The target is chicken avidin-related protein 2.

Target sequence: ARKCSLTGEWDNDLGSIMTIGAVNDNGEFDGTYITAVADNPGNITLSPLLGIQHKRASQPTFGFTVHWNFSESTSVFVGQCFVDRSGKEVLKTKWLQRLAVDDISDDWIATRVGNNDFTRQHTVEE

Starting binder sequence: DLDRIIAEVRRRYPNGRIFDNSPVILVDDPEGRLIVYVLVELDGRRFYAEAILDPRGRITIRPVELREVGIIH

Here is the predicted structure of the unmutated complex.
Amino acid sequence: ARKCSLTGEWDNDLGSIMTIGAVNDNGEFDGTYITAVADNPGNITLSPLLGIQHKRASQPTFGFTVHWNFSESTSVFVGQCFVDRSGKEVLKTKWLQRLAVDDISDDWIATRVGNNDFTRQHTVEE
Amino acid sequence: DLDRIIAEVRRRYPNGRIFDNSPVILVDDPEGRLIVYVLVELDGRRFYAEAILDPRGRITIRPVELREVGIIH
Repeated sequence: ARKCSLTGEWDNDLGSIMTIGAVNDNGEFDGTYITAVADNPGNITLSPLLGIQHKRASQPTFGFTVHWNFSESTSVFVGQCFVDRSGKEVLKTKWLQRLAVDDISDDWIATRVGNNDFTRQHTVEE
Repeated sequence: DLDRIIAEVRRRYPNGRIFDNSPVILVDDPEGRLIVYVLVELDGRRFYAEAILDPRGRITIRPVELREVGIIH
């Protein structure tokens, strides 16, 4: 079918992996995220995420926050769950990362924006 | 302008793997520059190419270590 589900395991082109659990009746979900790219590669650990999706769409929009266990920064992702022309599920996201700064005069340097596309790892089926 | 920046990164690191689908942009530069970080893998090591496009259209690129910029994605 054309329904796109957030539940499961996803990776991006950098090698980061996230796992999203069941989506409840309110559209809420939790999960974990392990990044392939971080400010201290020797300290990367599994980090929790918490989010919500729009319940009534076959290709829902969603947002989630990642609480990085190895950094004082916080990231939010917003995106949409698509089934593309080939039937493949893709999460197309934009994210903001807010770094902790010691002084308000450094506020301007603290926010980064980017995008990630997430796809499922699937075994090739016959 | 983002396409120009990525092209310059490719020219600067022709033997590197350029992660051009995941550029990172610094929000709210007070000098009006476009500051973009593009992940590069070269000789088994990862670093960011810091590309700065100034208001006059010049692009300068320097390598920065992952820990210098604090980017997580």

All structures and binding effects here are model predictions, and experiments might show something different.

## Trial 1: Positions 66 and 73

How does the starting binder respond to the loop substitutions p.Leu66Ile and, at its C-terminus, p.His73Gln?

It is predicted to bind better, and this version becomes the working design. Leu66 only grazed the target, whereas Ile66 rests against target Val37 and Ala38. Gln73 keeps histidine's packing on target Leu14 and Trp95, gives up Val37, and adds a side-chain hydrogen bond to Asn116. Either substitution could account for the gain.

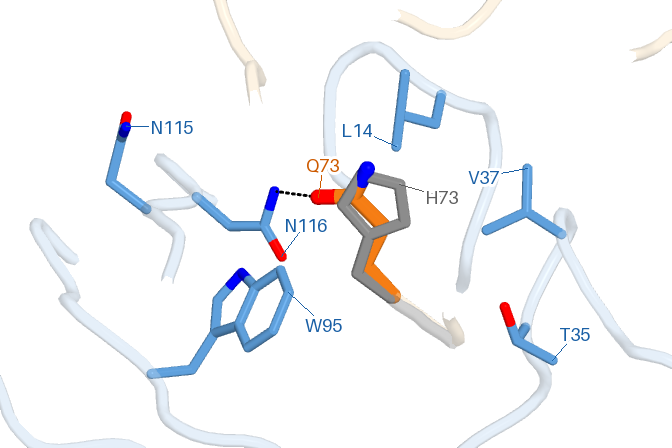
The p.His73Gln site, with the old side chain gray, the new one orange, and target residues including Leu14, Trp95 and Asn116 blue. Each close-up shows one of several predicted models, with close polar atoms joined by dashes; the description keeps to bonds found in a majority of the models.

## Trial 2: Positions 24 and 70

What follows from p.Val24Phe in the binder's first strand and p.Gly70Pro in its C-terminal loop?

Predicted binding is far worse, so both are dropped. Val24 packed against target Trp95 and Arg112, and the Gly70 backbone hydrogen-bonded to target Gln97. The variant cannot be placed reliably on the target, leaving its contacts unknown. Phenylalanine may be too bulky, or proline may distort the loop.

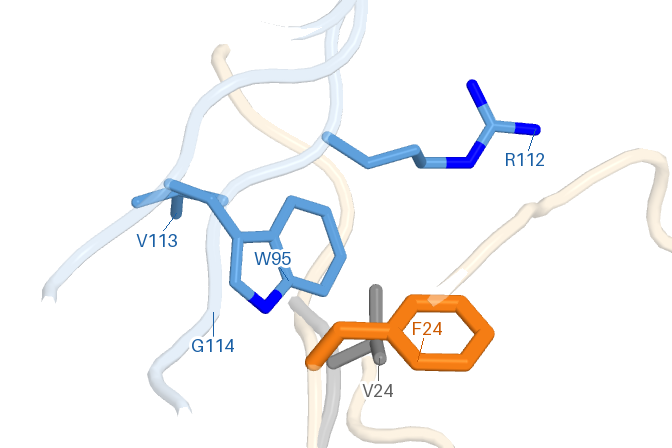
The p.Val24Phe site with target Trp95, Arg112, Val113 and Gly114.

## Trial 3: Position 24

What does p.Val24Glu do at the same strand position?

The variant is predicted to bind far worse, and Val24 stays. Glu24 takes over binder Ile25's backbone pairing with target Val113, binder Pro23 moves onto target Trp95, and binder Ser22 loses target Asp13 and Leu14. The strand appears to slip by a residue, perhaps to avoid burying a charge where valine sat.

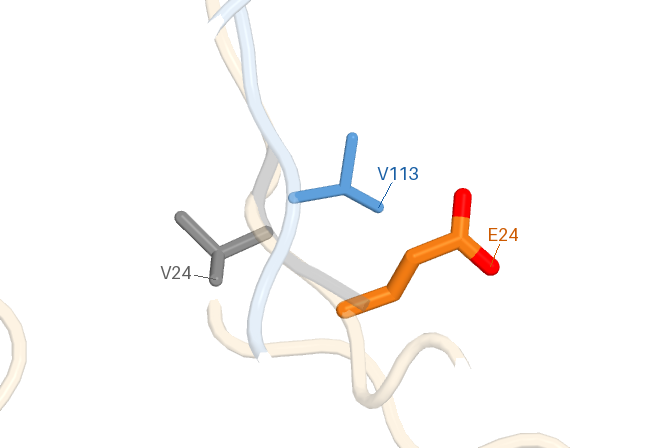
The p.Val24Glu site beside target Val113, with the old binder laid onto the new pose.

## Trial 4: Position 23

How does p.Pro23Asn, just before the first strand, fare?

Modelled binding gets worse, so proline remains. Both residues merely brush target Val113, Gly114 and Asn115. Elsewhere, binder Asn21 gains a hydrogen bond to target Asp117, but binder Leu39, Ile66 and Ile71 lose packing on target Val37, Ala38 and Arg112, respectively. Proline's rigid ring may help indirectly by holding the binder's shape.

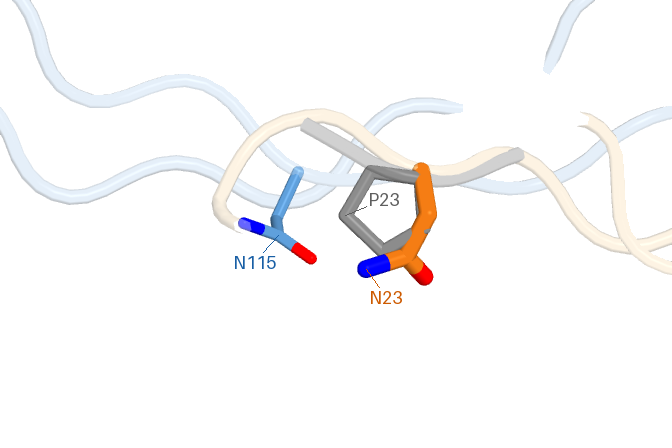
The p.Pro23Asn site next to target Asn115.

## Trial 5: Positions 27 and 30

What happens with p.Val27Leu and p.Pro30Asp, in the loop after the first strand?

Predicted binding is about the same, and the working design stands. Leu27 keeps valine's backbone hydrogen bond and packing with target Thr111 but loses Arg112 and Val113. Asp30 gives up proline's contact with target Trp108. New hydrogen bonds from binder Arg67 to target Asp39 and Asn40 may offset these and other losses.

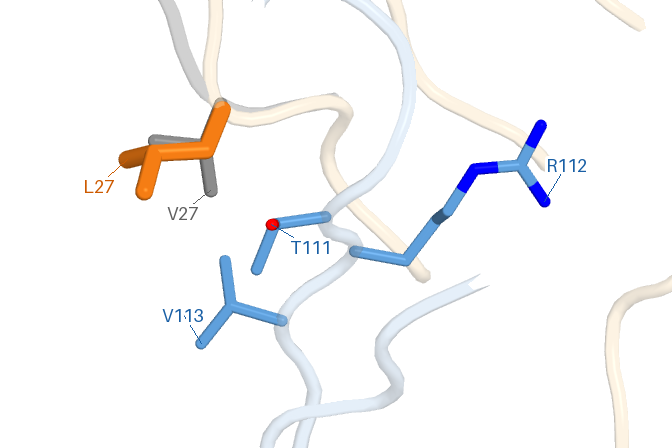
The p.Val27Leu site with target Thr111, Arg112 and Val113.

## Trial 6: Positions 66 and 67

What is the effect of the neighboring loop substitutions p.Ile66Met and p.Arg67Lys?

The result is expected to bind worse, and neither is kept. Met66 still touches target Val37 but no longer Ala38, while Lys67 lies against target Asp39 as arginine did. Hydrogen bonds from binder Arg46 to target Leu14 and from binder Gln73 to target Asn116 also disappear. Branched isoleucine may fit better than flexible methionine, though the lysine could also be responsible.

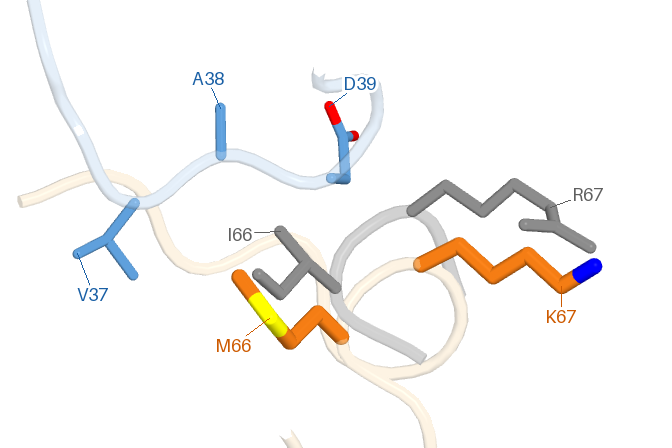
The p.Ile66Met and p.Arg67Lys sites with target Val37, Ala38 and Asp39.

## Trial 7: Positions 66 and 72

How do p.Ile66His and p.Ile72Ala, both in the C-terminal loop, affect the design?

Computed binding becomes far worse, so both isoleucines stay. Ile72 nestled against target Thr35, Trp68 and Phe70, with a backbone hydrogen bond to Gln97. Ala72 instead touches target Val37 and bonds through its backbone to Thr35. His66 keeps target Val37 and trades Ala38 packing for a hydrogen bond to Asp39. Leaving the aromatic residues without their nonpolar partner is a plausible cause, but the pair does not isolate it.

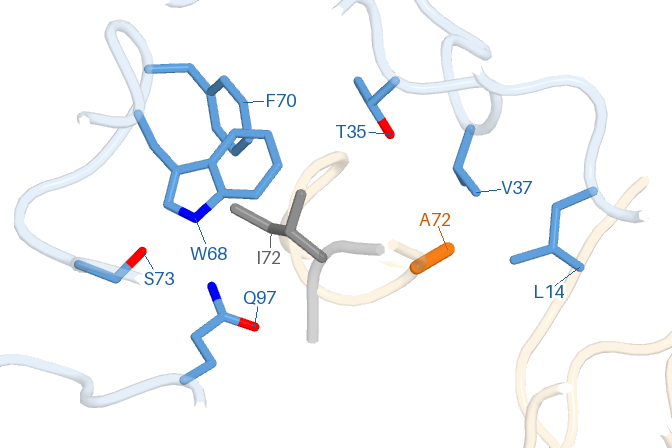
The p.Ile72Ala site with target residues including Thr35, Trp68, Phe70 and Gln97.

## Trial 8: Positions 27 and 65

What comes of placing prolines in two loops, through p.Val27Pro and p.Glu65Pro?

The binder is predicted to bind better, and both join the working design. Pro27 keeps valine's contact with target Val113 but loses Thr111 and Arg112, including the backbone hydrogen bond to Thr111. Pro65 skims target Asp39, where Glu65 had no lasting target contact. These contacts do not explain the gain, although stiffening of either loop might.

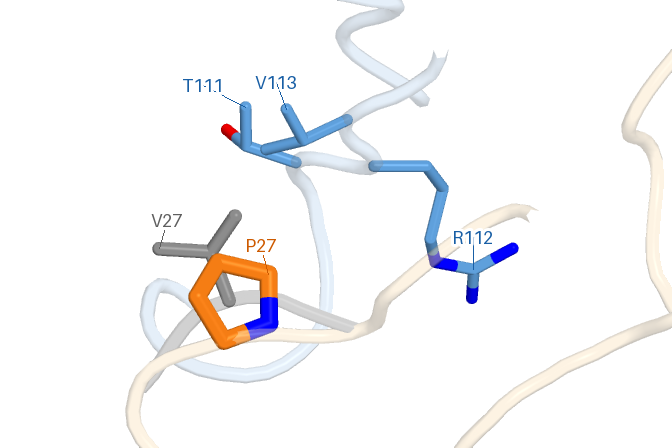
The p.Val27Pro site with target Thr111, Arg112 and Val113.

## Trial 9: Positions 19 and 73

Where does the loop substitution p.Phe19Tyr, combined with terminal p.Gln73Gly, leave the design?

Predicted binding is probably worse, and the pair is set aside. Tyr19 leans on target Leu14 just as phenylalanine did. Gly73 keeps the backbone hydrogen bonds to target Asn12, Ser16 and Tyr33 that Gln73 makes in the current model, but has no side chain to lay against Trp95. That loss may matter, though tyrosine's role cannot be separated.

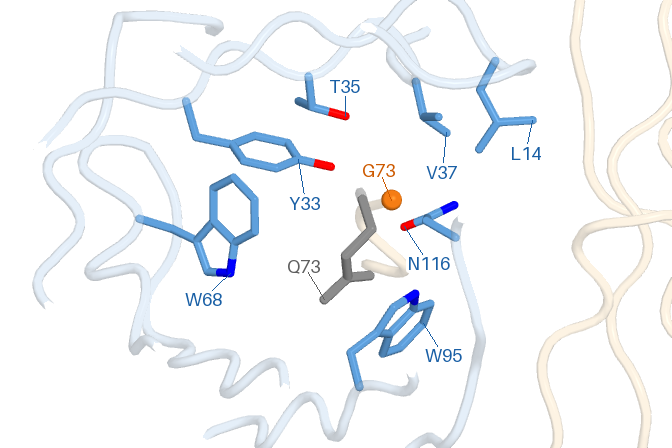
The p.Gln73Gly site with target residues including Tyr33, Trp95 and Asn116.

## Trial 10: Position 65

What does the loop substitution p.Pro65Asn change?

Modelled binding is slightly better, so Asn65 is carried forward. Like proline, it makes only glancing contact with target Asp39, leaving the small gain unexplained. The result suggests that proline's rigidity is not needed here.

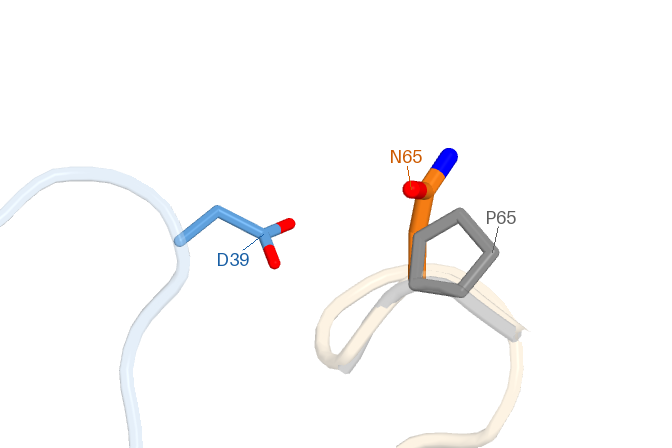
The p.Pro65Asn site near target Asp39.

## Trial 11: Position 46

How does the binder's third strand take p.Arg46Trp?

The variant is predicted to bind slightly worse, and arginine is retained. Arg46 donated hydrogen bonds to the backbone of target Leu14 and Ala36, whereas Trp46 hardly engages that surface. A long, flexible donor seems to suit these carbonyls better than a rigid ring system.

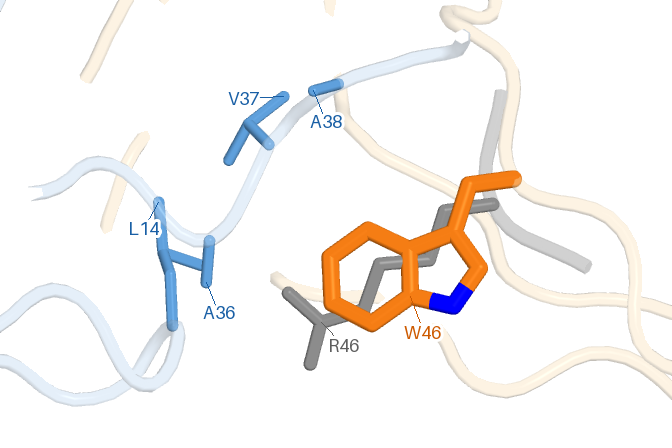
The p.Arg46Trp site with target Leu14, Ala36, Val37 and Ala38.

## Trial 12: Positions 72 and 73

What happens when the binder's tip receives p.Ile72Gln and p.Gln73Met?

The prediction is worse binding, so neither is adopted. Gln72 leaves isoleucine's place against target Trp68 and Phe70, touching Leu14 and hydrogen-bonding to Thr35 and Ala36 instead. Met73 reaches target Trp68, Ser75 and Phe77 and keeps Trp95, but lacks glutamine's bond to Asn116. Its new packing apparently does not repay what the rearranged tip loses.

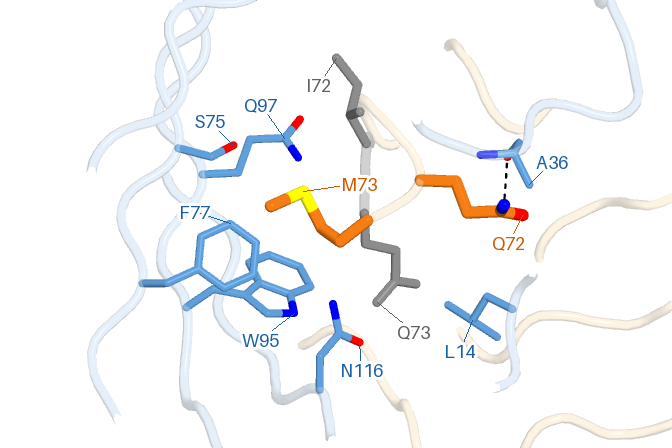
The p.Ile72Gln and p.Gln73Met sites with target residues including Leu14, Phe77, Trp95 and Asn116.

## Trial 13: Histidine at position 73

What does p.Gln73His, which restores the starting terminal residue, do?

Binding is predicted to be worse, and Gln73 stays. His73 packs against target Leu14, Val37 and Trp95 but does not bond to Asn116. Binder Leu39 and Ile66 also lose packing, although binder Arg67 gains a salt bridge to target Asp39. This lone substitution shows that glutamine is favored in this background, possibly because its flexible amide reaches Asn116 without disturbing nearby packing.

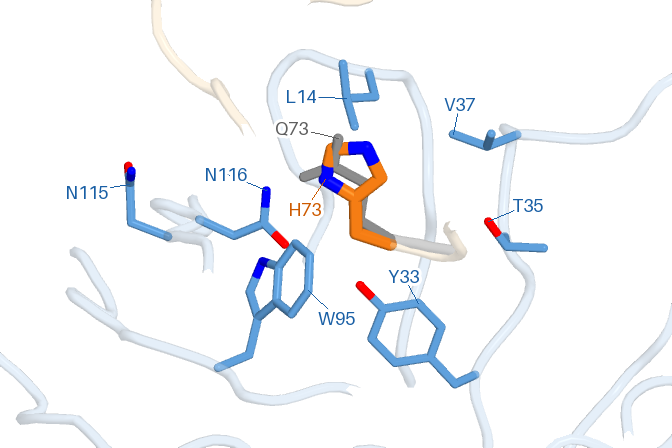
The p.Gln73His site with target residues including Leu14, Val37, Trp95 and Asn116.

## Trial 14: Tryptophan at position 73

How does p.Gln73Trp fare at the same terminus?

This variant is expected to bind far worse and is discarded. Trp73 lies against target Leu14, Ala36 and Val37, giving up glutamine's contacts with Trp95 and Asn116. Binder Ser22 also loses its hold on target Asp13 and Leu14. The large indole probably cannot fit where glutamine does.

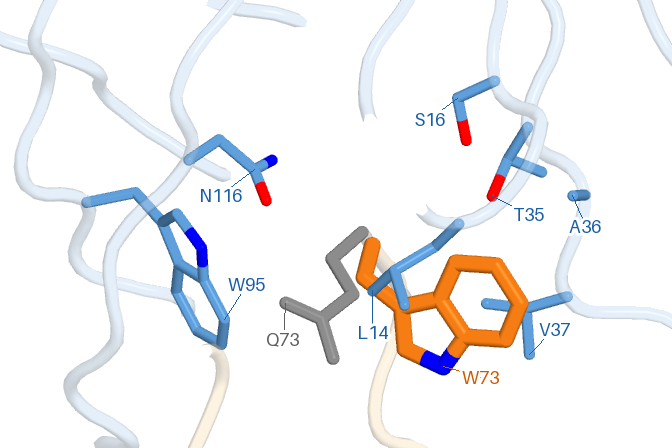
The p.Gln73Trp site with target residues including Leu14, Ala36, Val37 and Trp95.

## The resulting design

The best design overall comes from trial 10 and carries p.Val27Pro, p.Glu65Asn, p.Leu66Ile and p.His73Gln. It is predicted to bind far better than the start, with a confidently modelled interface.

Final sequence: DLDRIIAEVRRRYPNGRIFDNSPVILPDDPEGRLIVYVLVELDGRRFYAEAILDPRGRITIRPVNIREVGIIQ

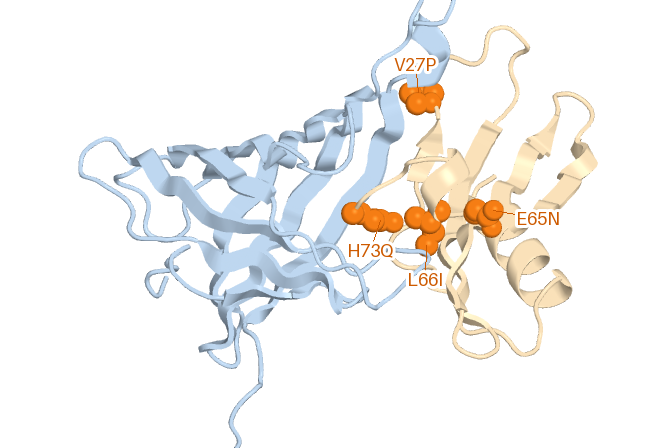
The whole final complex, with the target pale blue, the binder pale orange, and side chains that differ from the start as orange spheres.

## What this target wants

The predictions favor a binder that pairs a strand with the target and anchors its own C-terminal loop. In the strand, binder Ile25 bonds to the backbone of target Val113, while small, nonpolar Val24 meets target Trp95 and Arg112. At the tip, they favor hydrophobic Ile72 against target Trp68 and Phe70, and the slender amide of Gln73 beside target Trp95 and Asn116.

Around these anchors, binder Phe19, Leu39, Tyr48 and Ile66 cover target Leu14 and Val37, and binder Arg46 donates hydrogen bonds to the target backbone. Proline is preferred to asparagine at binder position 23, and slightly the reverse at 65. Pro27 and Ile66 are supported only by paired substitutions.

The predictions argue against glutamate at binder position 24, aromatic rings at 73 and, mildly, tryptophan at 46. Phenylalanine at 24, proline at 70 and small or polar residues at 72 also look risky, though each appears only alongside another substitution.